The target was the DUF222 domain-containing protein from Aeromicrobium.

Target sequence: MAPDMANALIQRQHLIESRVSALAEAALAQQEAWLKRLGTPPAGDQRLERWLQELRTVVAYRDRYAVDSSAVLGDARSDAQRLDHARAAHAIRRARTISDEACDVSPVVDPRIAVRERSR

Starting minibinder: SSLLKILEKNEEEFEAFLLAYLAESFPGGKPSSEDIREFLEDFMEEFKDRPEIYERGKRLYEKYSQ

All the structures and binding effects described here came from computation, not from measurement.

The first variant made two swaps in the binder, Y21Q and F43V, and ranked worse than the starting design. Y21, on helix 1, had lain against the target's L83 and R87 and formed hydrogen bonds with both of them and with D84, whereas glutamine only grazed R87. On helix 2, valine scarcely reached the target's L83, where F43 had rested. Both swaps removed an aromatic ring and some packing, so either could have been responsible.

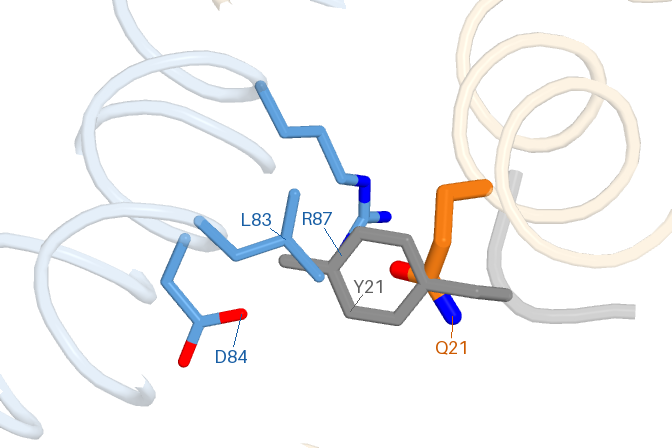
Y21Q beside the target's L83, D84 and R87, with the old side chain in gray, the new one in orange and target residues in blue. Dashes in these pictures mark polar contacts in a single prediction; the text goes by what most predictions agree on, which may be fewer bonds.

With F43M alone, the modelled interaction got weaker. Methionine still touched the target's L83, but elsewhere the binder's P27 lost contact with target Q53, and its E46 lost a salt bridge to target R82. Being hydrophobic was evidently not enough here, and the shape of the phenyl ring may have helped to seat helix 2.

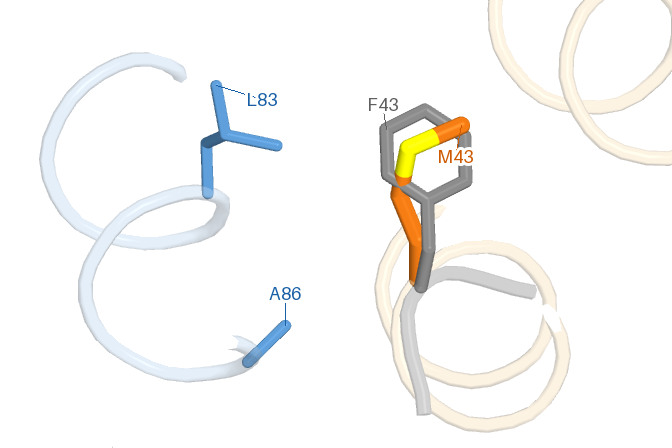
F43M with the target's L83 and A86.

The pairing of L4M with Y21H was predicted to be beneficial. Binder position 4, in a loop, made no lasting contact with the target as either residue. H21 gave up tyrosine's hydrogen bonding to the target's D84, but kept the backbone hydrogen bonds involving L83 and R87 and lay against all three. The binder's E38 also gained a hydrogen bond to target H90, and its D42 settled against target A86. A smaller polar ring plausibly suited this site, although its effect was not separated from that of L4M. Both swaps entered the running best.

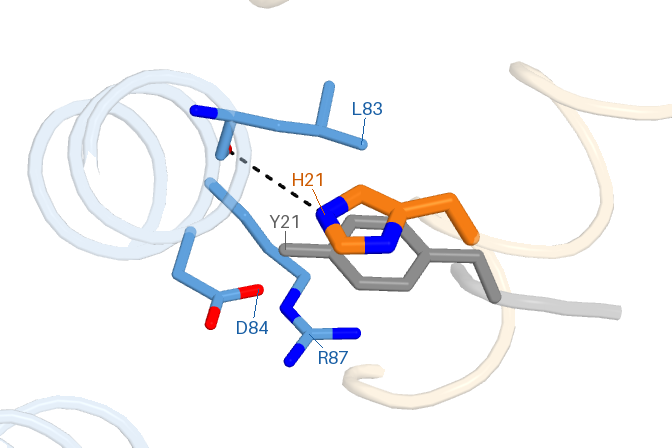
Y21H among the target's L83, D84 and R87.

Next came E24T with E38M, which ranked far worse than the running best. On helix 1, threonine replaced a salt bridge to the target's R87 with a hydrogen bond. On helix 2, methionine stayed against the target's R93 but lacked the hydrogen bonds that E38 had made with H90 and, through the backbone, with R93. Losing those polar contacts may have been costly, though the two swaps could not be judged apart.

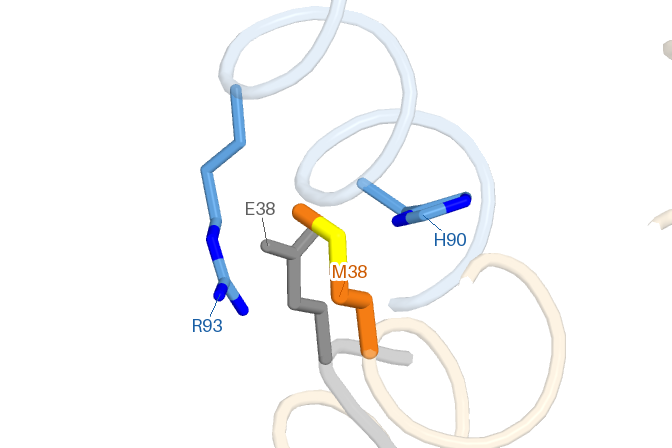
E38M next to the target's H90 and R93.

Combining L18F and F47Y was predicted to be strongly deleterious. L18, on helix 1, had only brushed the target's L83, while F47, on helix 2, had leaned on target R82. The variant could not be placed reliably on the target, so there were no new contacts to interpret. Both swaps added bulk, which made crowding one possible cause.

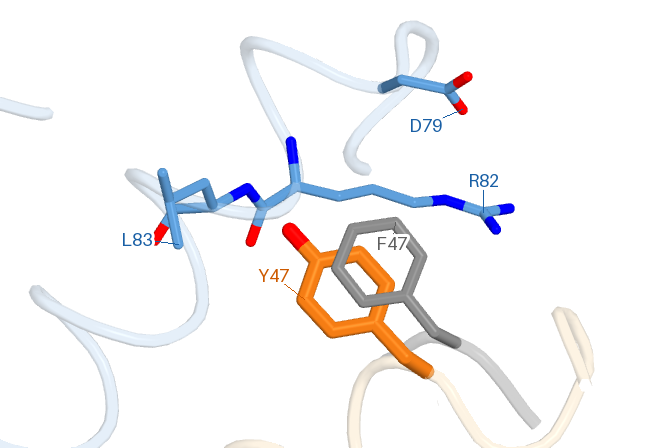
F47Y near the target's D79, R82 and L83.

At the same two positions, L18K and F47H made the modelled interaction much weaker. Again no trustworthy binding geometry emerged. Lysine put a charge where a leucine had sat near the target's L83, and histidine offered target R82 a smaller, more polar ring. Either could have disturbed the hydrophobic packing at the interface or within the binder itself.

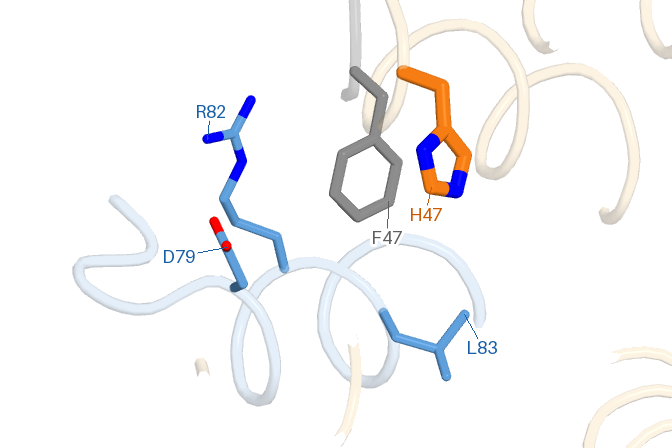
F47H, overlaid on the earlier design's pose, with the target's D79, R82 and L83.

The single swap E46L, on helix 2, ranked better and was carried forward. Glutamate had touched the target's R82 and H85, with a hydrogen bond to H85 and a backbone hydrogen bond to R82. Leucine lost the bond to H85, kept the rest and added contact with target A86. Elsewhere, the binder's H21 gained a hydrogen bond to target R87, while its E38 lost the backbone bond to target R93. Despite the neighbouring arginine, this site seemed to prefer an uncharged side chain of moderate size.

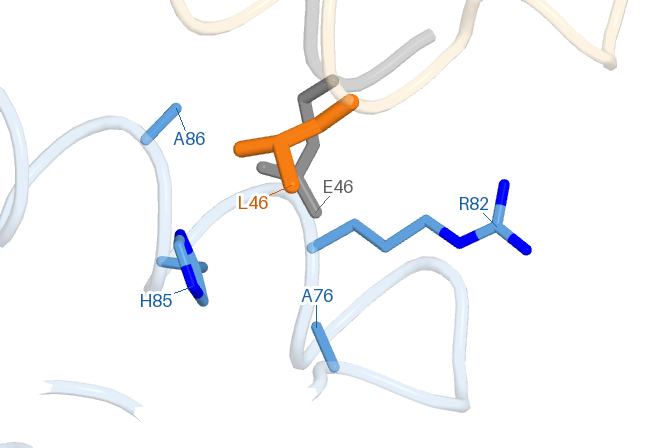
E46L with the target's A76, R82, H85 and A86.

A variant carrying F26Q and F43W ranked far below the new running best. F26, in the loop after helix 1, had covered the target's H90 and R94, and F43 had sat on target L83. No dependable pose was found after the swaps. Glutamine removed an aromatic surface and tryptophan may have been too large for its site, but neither explanation was tested alone.

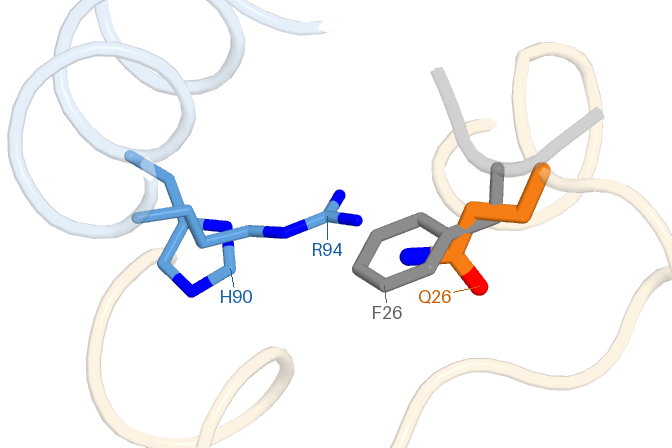
F26Q, overlaid on the earlier design's pose, beside the target's H90 and R94.

The modelled interaction also weakened sharply with D35T and E41Q, both on helix 2. D35 had touched the target's H90, and E41 had formed a salt bridge with target R93. The variant's placement was too uncertain to give contacts. Taking two negative charges away from a surface facing an arginine-rich stretch of the target probably reduced their electrostatic attraction.

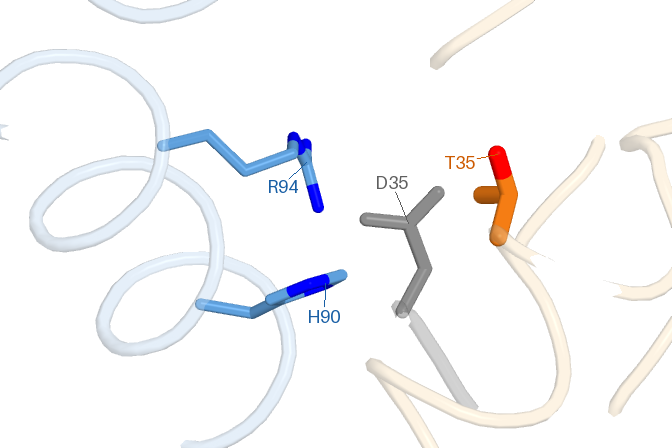
D35T near the target's H90 and R94.

S25K together with L46F was predicted to be highly deleterious. S25, on helix 1, had fitted against the target's T57 and R87, with a backbone hydrogen bond to R94, while L46 had lain across target R82, H85 and A86. The variant yielded no convincing complex. Both replacements were larger and might not have fitted, and lysine also brought a positive charge close to two target arginines.

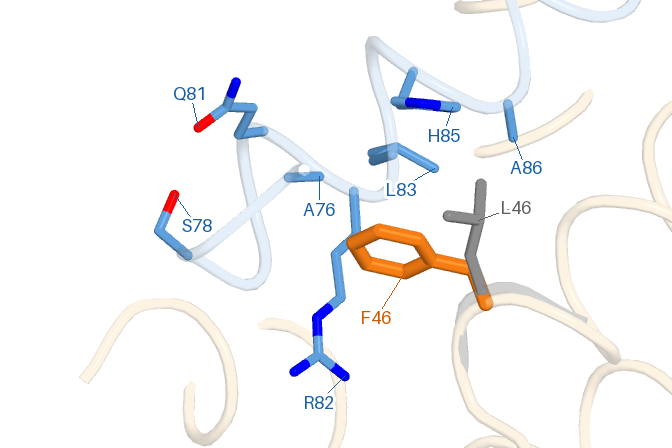
L46F, overlaid on the earlier design's pose, amid target residues including R82, H85 and A86.

For L46M with R50H, the prediction was neutral, and the running best stayed as it was. Methionine reproduced leucine's contacts with the target's R82, H85 and A86. In the loop after helix 2, H50 traded arginine's salt bridge to target D79 for a hydrogen bond to target R82. Both changes appeared tolerable, although a gain from one could have hidden a loss from the other.

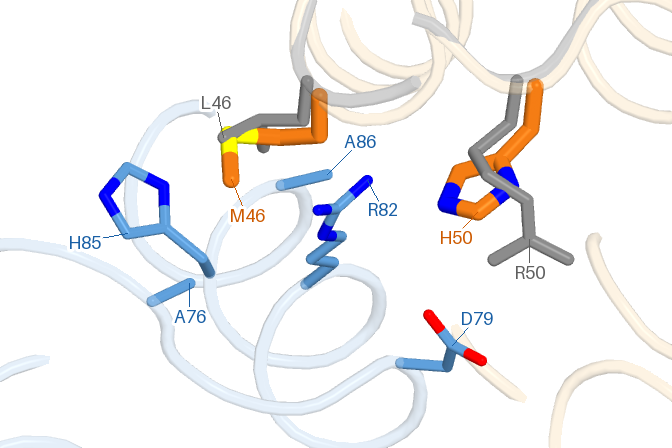
L46M and R50H with the target's A76, D79, R82, H85 and A86.

When E38I was combined with L46S, the design ranked much worse. Isoleucine touched the target's H90 but could not hydrogen-bond to it as E38 had. Serine made backbone hydrogen bonds with target R82, yet lost all of leucine's packing against R82, H85 and A86. A polar contact had gone at one site and side-chain bulk at the other, and either loss might have explained the drop.

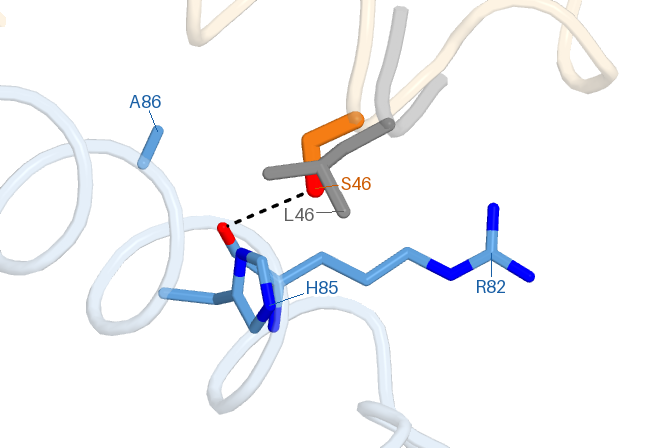
L46S facing the target's R82, H85 and A86.

E24K and G57A made the modelled interaction stronger, and both joined the running best. Binder position 57, on helix 3, had no persistent target contact before or after, though alanine generally stabilizes a helix better than glycine. K24 lay against the target's R87 in place of the former salt bridge, an exchange that charge alone would have argued against. Around it, the binder's S25 gained a hydrogen bond to R87 while H21 lost its backbone one, and binder L22 and E38 picked up packing on target H90 and R93, respectively. The benefit could have come from this rearrangement, from a steadier helix 3, or from both.

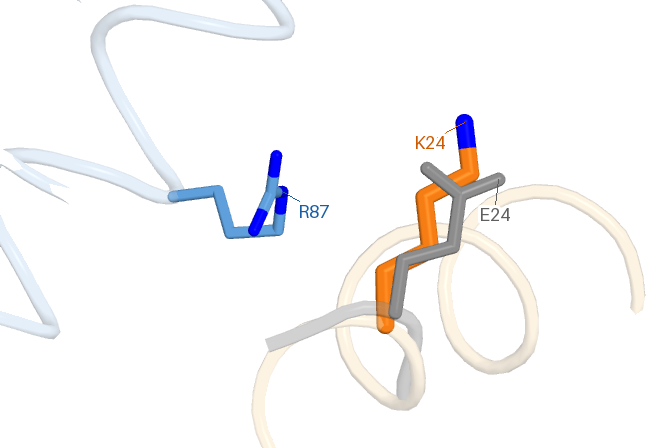
E24K alongside the target's R87.

L46Q on its own left the ranking about unchanged and was not kept. Glutamine held on to the target's R82 and H85 and restored a hydrogen bond to H85, but lost the contact with A86. Because glutamine closely resembles glutamate without its charge, this suggested that the earlier gain from E46L owed more to removing the charge than to adding hydrophobicity.

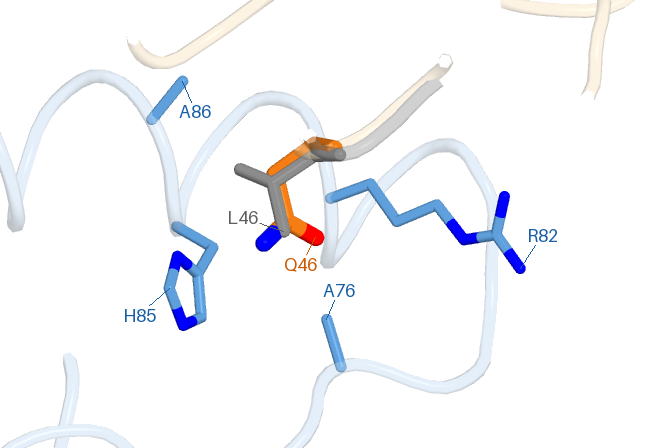
L46Q with the target's A76, R82, H85 and A86.

Swapping in F26V and F47Y was predicted to be severely deleterious. The binder's F26 had rested on target H90 and R94, and its F47 on target D79 and R82, but the variant had no well-defined position on the target. Valine presumably covered less surface than the ring it replaced. Tyrosine at 47 had now appeared in two poorly ranked variants, each time with a second swap, so its hydroxyl remained only a suspect.

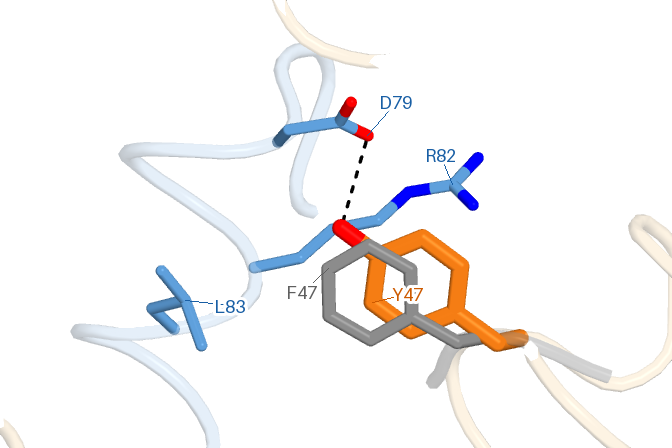
F47Y beside the target's D79, R82 and L83.

With L22A and D35E, the modelled interaction became far weaker. Both original residues had converged on the target's H90, L22 by packing from helix 1 and D35 by packing and hydrogen bonding from helix 2. No reliable arrangement was predicted for the variant. Since glutamate preserved the charge, the likely trouble was its extra length, the loss of leucine's bulk, or the two together.

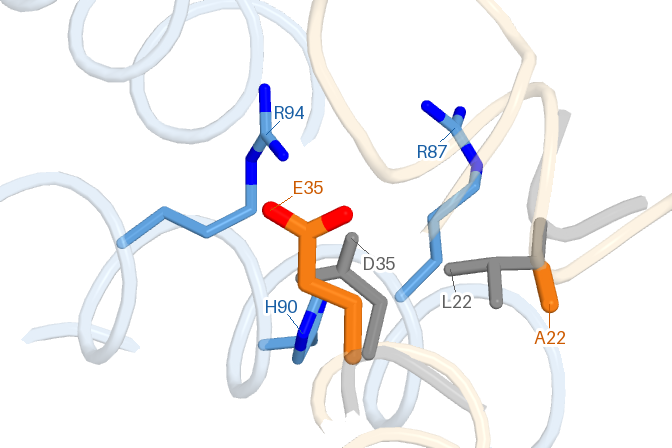
D35E and L22A, overlaid on the earlier design's pose, with the target's R87, H90 and R94.

The variant with F26Y and F39E ranked far worse. F39, on helix 2, had pressed against the target's A86 and R87 in the middle of the interface, and F26 against H90 and R94. The new complex was too uncertain to read. Burying a carboxylate in place of F39 seemed the more drastic change, but the added hydroxyl at binder position 26 could not be cleared.

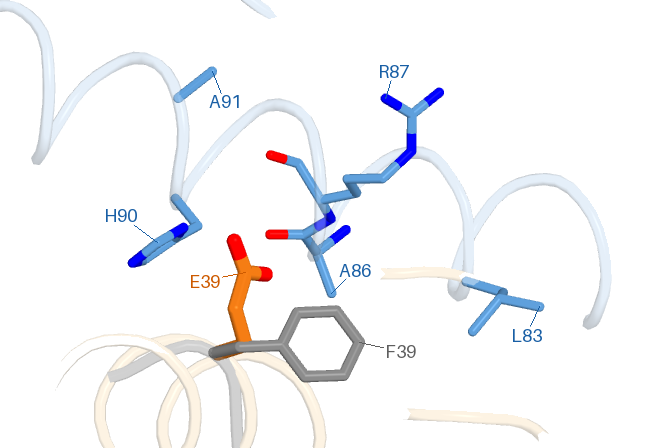
F39E among the target's L83, A86, R87, H90 and A91.

The best design overall carried L4M, Y21H, E24K, E46L and G57A. It ranked far better than the starting design, and its interface was predicted with confidence.

Final sequence: SSLMKILEKNEEEFEAFLLAHLAKSFPGGKPSSEDIREFLEDFMELFKDRPEIYERAKRLYEKYSQ

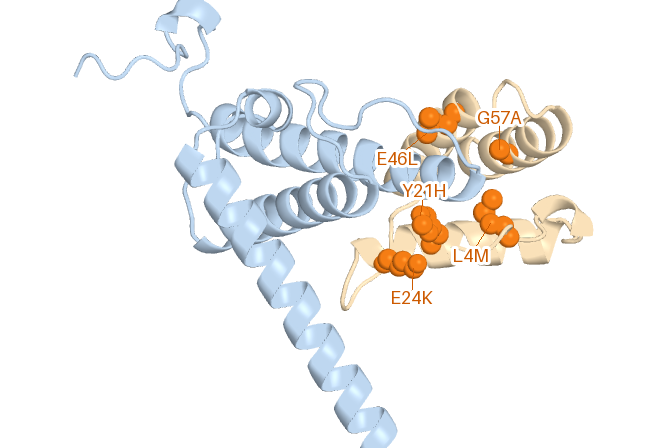
The whole final complex, with the target in pale blue, the binder in pale orange and the side chains that differ from the start as orange spheres.

Taken together, the predictions favored a binder that covered the target's helical surface from D79 to R94 with a hydrophobic centre and polar edges. The binder's F17, F39 and F43 supplied the centre over target L83, A86 and R87, with its F47 at the R82 end and its L22 and F26 at the H90 end. Around them, binder D35 and E38 hydrogen-bonded to target H90, and salt bridges joined binder E41 and D42 to target R93, binder D49 to target R82, and binder R50 to target D79.

The favored designs had a polar ring, histidine, at binder position 21, and an uncharged, medium-sized side chain at 46, where leucine, glutamine and probably methionine served about equally. They did not need an acid at 24 opposite the target's R87. The predictions argued against replacing F43 and, on the evidence of paired swaps only, against altering the phenylalanines at 26, 39 and 47, the leucines at 18 and 22 or the acids at 35, 38 and 41. With the same caveat, they disfavored lysine at 25 and a very small or aromatic side chain at 46.